# A minibinder at the glycine-rich loop of PorC

An arginine at the head of a glycine-rich loop was the most distinctive residue of this site on pyruvate synthase subunit PorC. The binder set against it was a helical protein of 94 residues.

Target sequence: MKEIRIHGRGGQGAVTAADIIAIAAFYDGKYCQSFPFFGTERRGAPVTAFARIDDKPIRVRCQIYEPDYVIVQDPTLLDVIDVAKGLKKEGMVIVNTEKSPEELKLETKARIKTINATKIALECLGVPIVNTSMVGAFSAATKEISLESLKKAIKKRFSEKLAEKNIKAVETAYNIMEAQL

Starting binder: NKLEEVKKLLRIIKDGDAKEFRKFVRELPDKPDDDPELASFLRFAITALNQIRKYYKKNGKSDEELKEAIKDFLEYNKDDVEELAEYLEEEEKQ

This is the structural model for those sequences.
Amino acid sequence: MKEIRIHGRGGQGAVTAADIIAIAAFYDGKYCQSFPFFGTERRGAPVTAFARIDDKPIRVRCQIYEPDYVIVQDPTLLDVIDVAKGLKKEGMVIVNTEKSPEELKLETKARIKTINATKIALECLGVPIVNTSMVGAFSAATKEISLESLKKAIKKRFSEKLAEKNIKAVETAYNIMEAQL
Amino acid sequence: NKLEEVKKLLRIIKDGDAKEFRKFVRELPDKPDDDPELASFLRFAITALNQIRKYYKKNGKSDEELKEAIKDFLEYNKDDVEELAEYLEEEEKQ
């Protein structure tokens, strides 16, 4: 079983990113689930979304405490929450930022990857909605979902106009992340 | 009323009305503590609008291209806003 935690702010589409991961995993012939988490003690708290992928039926329904992967859509969250909390040491965190992994000073033994998804989104979508670009980077970095299934998930999830732009953003992010590996 | 503000936002999004969206954001109270999910969205929306305007101005884009970009931005947020409205409706029934 692979467990993914996605951190974002409201309106950044963390829930949609989790759904797209789950749909792509389904097209890859895997079992999957996705769900949001809104309950926090602090008002105005960031949005958290979750996805699970497995070759076997998924019977758990609780939140994810020890993710294999973390996706951080907004780098300002690094200053307000511990995005690496519970992240397995053999796992990976992928952060939307202009900074290098070393510049983040993120406390984890897991692999740290970065991508300027905001730039990709502005160039490909004309808006700084980074969720699909981050999933493209996730696909390249982890290989947990295929690029082909990810493109199918986008076509299902978005209108034709927006799907074409998001496919370009995802392909761009995938290629950029793959070149870093 | 938080639910009414979220419903108004949904109508603006469904209409794709960039002008009404900017007005909506401008007219909201400065005290968003009563609705942390709406407040979080609005902080992101203000930041995103500023990034869109800066990027389009830097690249010499027209006012019509800017309006279309804001309309696209609103479409990307539609589902999150709908989920927020459903959540708030369920809370009021309790």

Every complex here was a predicted structure, and every effect on binding was computed from it rather than measured. Each trial mutated the current lead, meaning the best binder up to that point.

## Binder helices 3 and 4

The first trial put phenylalanine in place of Tyr55 on helix 3 and glutamate in place of Asp72 on helix 4. Neither had assignable contacts, since the starting binder could not be placed reliably on the target. The ranking was essentially unchanged. The placement stayed uncertain, and both mutations were dropped.

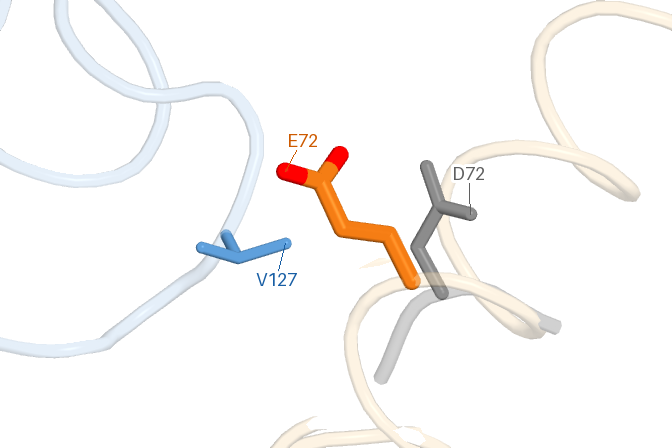
Glutamate in place of Asp72 near target Val127, with the old binder laid onto the new pose, the old side chain gray, the new one orange and the target residue blue. Each close-up shows one of several predicted models, with close polar atoms joined by dashes; some don't hold up in repeat predictions, and the text doesn't count them.

Serine in place of Thr47, another helix 3 residue without defined partners, also left predicted affinity about level. The serine found no consistent contact, and the starting design remained the current lead.

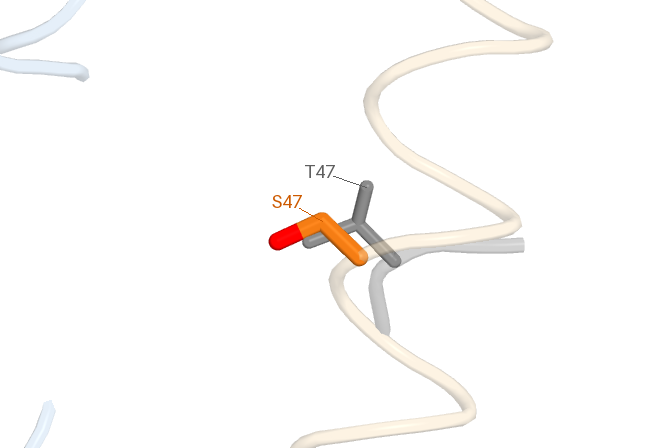
Serine in place of Thr47, with no target residue near enough to draw.

Next came methionine in place of Gln51 and glutamate in place of Lys58, on the same unplaced helix. The pair brought a predicted gain and was kept. Met51 lay against target Thr118 and Pro128, while Glu58 had no regular partner. A nonpolar chain plausibly suited the proline ring, although the charge reversal may also have contributed.

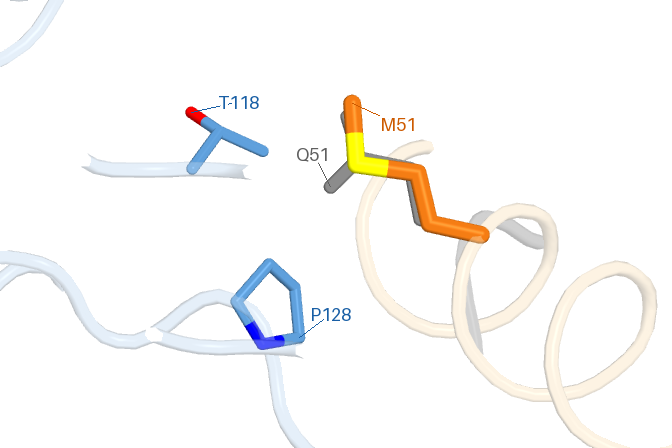
Methionine in place of Gln51, with target Thr118 and Pro128.

Glutamate went in place of Ala69, a helix 4 residue that grazed target Gly126 and Val127. The variant ranked worse. It no longer docked convincingly, perhaps because a long, charged side chain fitted poorly beside that nonpolar loop.

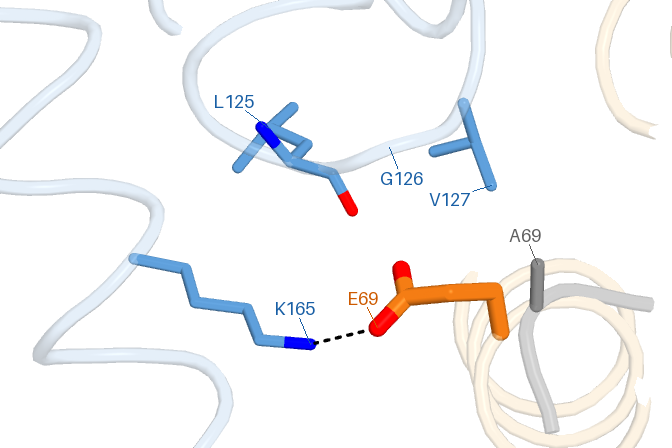
Glutamate in place of Ala69, with target Leu125, Gly126, Val127 and Lys165.

## Around target Phe38

One trial combined tyrosine in place of Glu37 on helix 3 with leucine in place of Glu83 and lysine in place of Glu91 on helix 4. Glu37 had brushed target Arg42 and Gly44, Glu83 had lacked a stable partner, and Glu91 had formed a salt bridge with target Arg43. The predicted gain was large, and this became the current lead.

Tyr37 met target Gly10, Phe38 and Val47, Leu83 rested on target Val15 and Phe38, and Lys91 gave up the salt bridge. Binder Asp80 also gained a hydrogen bond to the backbone of target Gly13. Covering the phenylalanine probably outweighed the lost ion pair, but no mutation was tested alone.

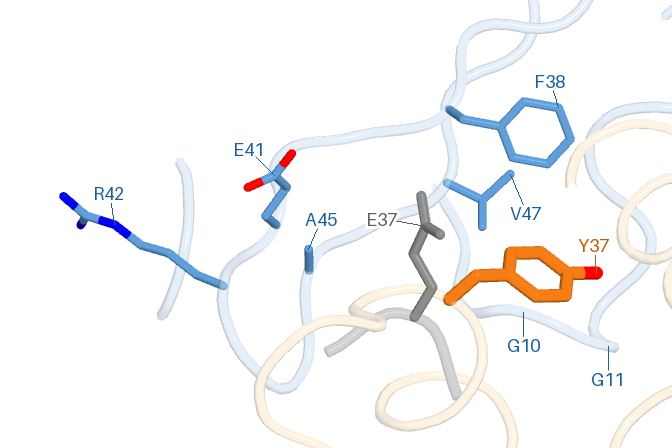
Tyrosine in place of Glu37, with target residues including Gly10, Phe38 and Val47.

## The target loop from Val127 to Ile129

Isoleucine was then tried in place of Phe73, whose ring reached from helix 4 to target Val127 and Ile129. Predicted affinity was far lower. The isoleucine kept only the valine, and binder Met51 lost target Thr118. New backbone hydrogen bonds elsewhere did not compensate, suggesting that the ring's span mattered.

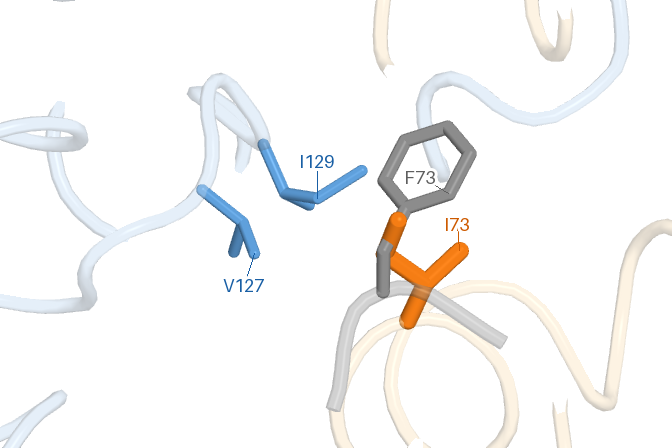
Isoleucine in place of Phe73, with target Val127 and Ile129.

Valine in place of the same Phe73 was paired with lysine in place of binder Arg43, which lay against the like-charged target Arg9. This design underperformed badly in silico. Lysine preserved that awkward pairing, while valine failed to reach target Ile129. The resemblance to isoleucine made the shortened side chain the likelier cause.

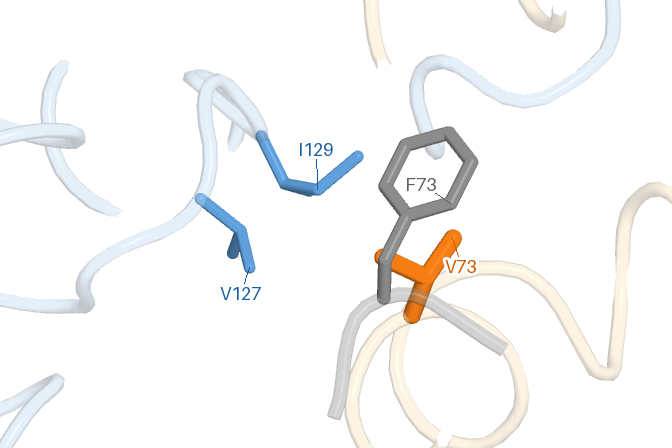
Valine in place of Phe73, with target Val127 and Ile129.

Tryptophan went in place of both Phe73 and Leu83, the partners of target Val127 and Ile129 and of target Val15 and Phe38, respectively. A large predicted loss followed, with no dependable binding mode. Either indole may have been too bulky for its place.

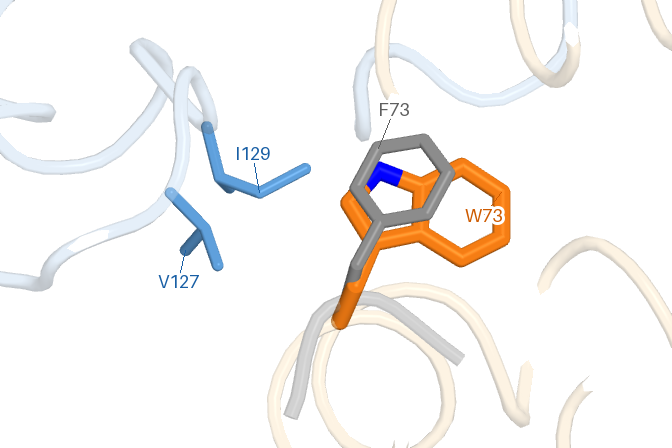
Tryptophan in place of Phe73, with target Val127 and Ile129.

On helix 3, isoleucine in place of Ser40 accompanied tyrosine in place of Ile52. The serine had skimmed target Arg9, Gly10, Gly44 and Ala45, and Ile52 had covered target Val127 and Pro128. The result ranked far worse. Ile40 made only glancing contacts, and although Tyr52 added target Ile129, the binder shifted, its Phe44 losing that residue and its Ala48 losing target Pro128. The larger ring may have displaced its neighbours, though Ile40 could share the blame.

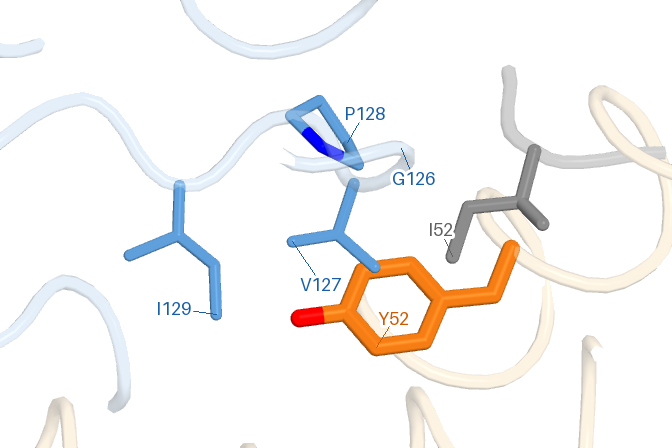
Tyrosine in place of Ile52, with target Gly126, Val127, Pro128 and Ile129.

## The target helix around Leu162

The following trial put methionine in place of binder Arg43, phenylalanine in place of Tyr55 and leucine in place of Tyr76. The arginine had adjoined target Arg9, and Tyr55 had touched target Leu122. Tyr76 had nestled among target Val127, Ile129, Phe158 and Leu162, hydrogen bonding to target Asn166.

Predicted affinity was lower. Met43 left the target and Phe55 held its contact, while Leu76 lost target Val127 and the hydrogen bond. Those losses may have outweighed any relief of charge repulsion.

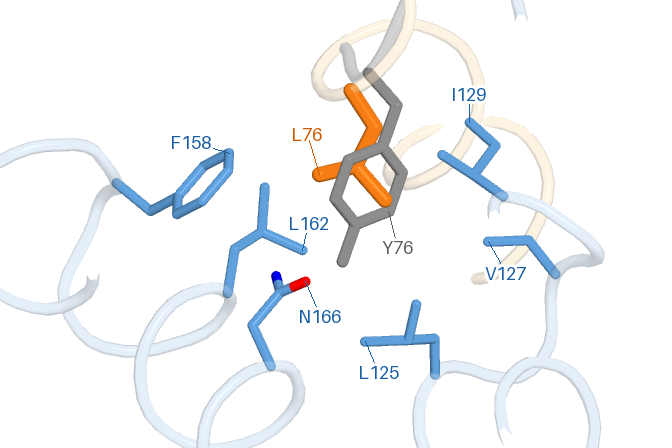
Leucine in place of Tyr76, with target residues including Val127, Phe158 and Asn166.

Tyrosine in place of Asp72 altered a residue that touched target Leu162 and formed salt bridges with target Lys161 and Lys165. It caused a large predicted loss, and the binder could no longer be positioned with confidence. A bulky, neutral ring presumably could not stand in for a carboxylate beside those lysines.

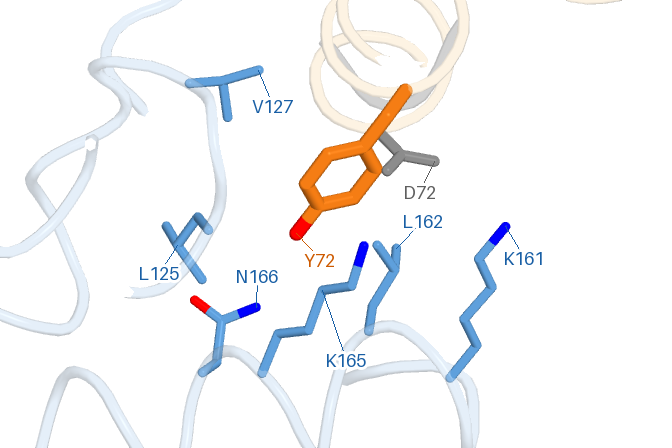
Tyrosine in place of Asp72, with target residues including Lys161, Leu162 and Lys165.

## Target Arg9 and the glycine-rich loop

Aspartate in place of the lightly engaged Ser40 came with glutamine in place of Asp79, which had been salt-bridged to target Arg157. The pair outperformed the current lead in silico and was carried forward. Asp40 formed a salt bridge with target Arg9 and hydrogen bonded to the backbone of target Gly10. Gln79 touched target Val15 and hydrogen bonded to target Thr16, Asp19 and Arg157. Either could have helped, the acid by matching a charge and the amide by serving as both donor and acceptor.

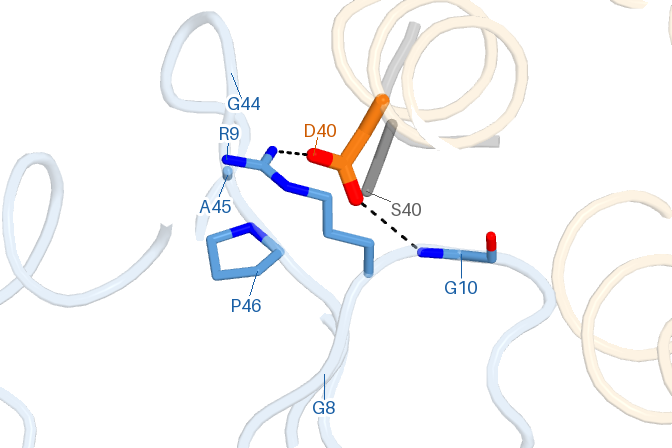
Aspartate in place of Ser40, with target residues including Arg9, Gly10 and Ala45.

Glutamine in place of that Asp40 was combined with phenylalanine in place of Tyr55 and tryptophan in place of Tyr87. The tyrosines had rested on target Leu122 and Phe38, respectively. This combination ranked worse. Gln40 traded the salt bridge and hydrogen bond for contact with target Pro46, Phe55 added target Glu123, and Trp87 moved to target Glu41. Binder Tyr37 also left target Phe38, so both the missing charge and the less covered ring were plausible causes.

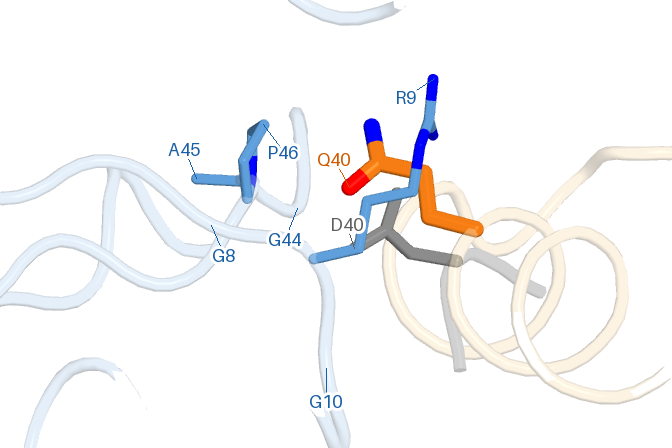
Glutamine in place of Asp40, with target residues including Arg9, Gly10 and Pro46.

Tyrosine was put in place of Phe41, which lay against target Gly10 and Gly11. Predicted affinity was higher, and the mutation joined the current lead. The ring kept the same partners and binder Asp40 picked up target Ala45, but the contacts did not clearly explain the hydroxyl's benefit.

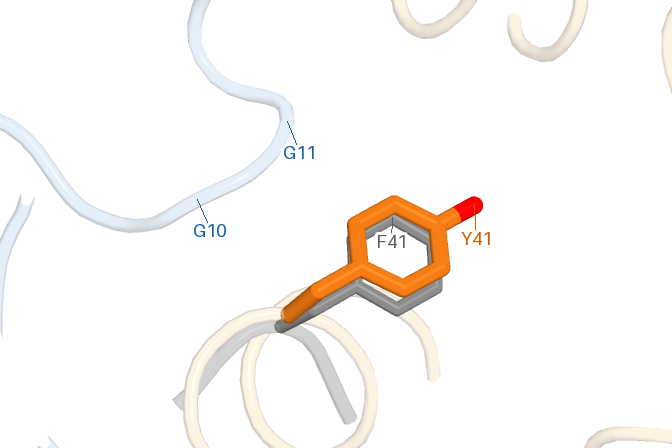
Tyrosine in place of Phe41, with target Gly10 and Gly11.

## The basic flanks of the site

Glutamate in place of Asp33, a loop residue with no lasting contact, was tried with tryptophan in place of Asp72, the partner of target Lys161 and Lys165. The design ranked far worse. Glu33 only grazed target Arg42 and Arg43, Trp72 scarcely reached target Leu125, and binder Pro36 lost some packing. As with tyrosine at position 72, the broken salt bridges seemed the likeliest cause.

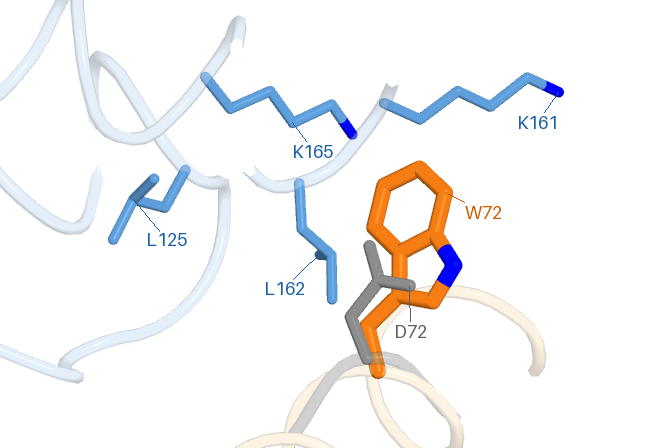
Tryptophan in place of Asp72, with target Leu125, Lys161, Leu162 and Lys165.

Alanine went in place of Val6, off the interface on helix 1, and glutamate in place of Asp40, which engaged target Arg9, Gly10, Gly44 and Ala45. The outcome was a predicted loss. Glu40 retained the salt bridge but lost the backbone hydrogen bond and part of the packing, suggesting that length mattered as well as charge. Ala6 stayed clear of the target, though an effect on the binder's fold remained possible.

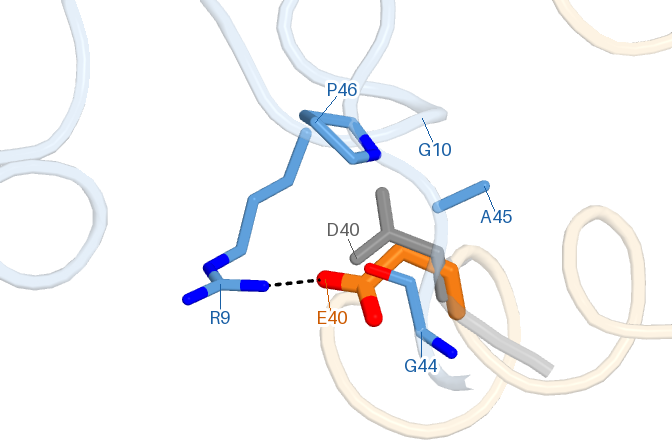
Glutamate in place of Asp40, with target residues including Arg9, Gly10 and Gly44.

## The whole interface

The best design was the one that introduced Tyr41, and it ranked far better than the start. It also carried Tyr37, Asp40, Met51, Glu58, Gln79, Leu83 and Lys91.

Final binder: NKLEEVKKLLRIIKDGDAKEFRKFVRELPDKPDDDPYLADYLRFAITALNMIRKYYKENGKSDEELKEAIKDFLEYNKQDVELLAEYLEEKEKQ

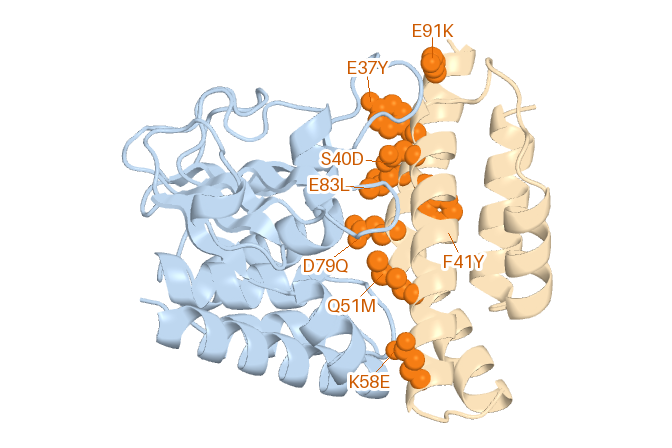
The final complex, with the target pale blue, the binder pale orange and side chains that differ from the start as orange spheres.

The predictions favored a nonpolar centre flanked by short acids, with binder Asp40 facing target Arg9 and binder Asp72 facing target Lys161 and Lys165. In the centre they preferred phenylalanine at binder position 73, across target Val127 and Ile129, and tyrosine at 41, against the glycines. Evidence from combined mutations also supported tyrosine at 76 reaching target Asn166, tyrosine at 37 and leucine at 83 around target Phe38, methionine at 51 on target Pro128, and a hydrogen-bonding amide at 79.

They disfavored smaller branched side chains at binder position 73, aromatics at 72 and glutamate at 69. Designs with longer side chains at 40, tyrosine at 52 or tryptophan at 73, 83 or 87 also ranked worse, though each carried other mutations as well.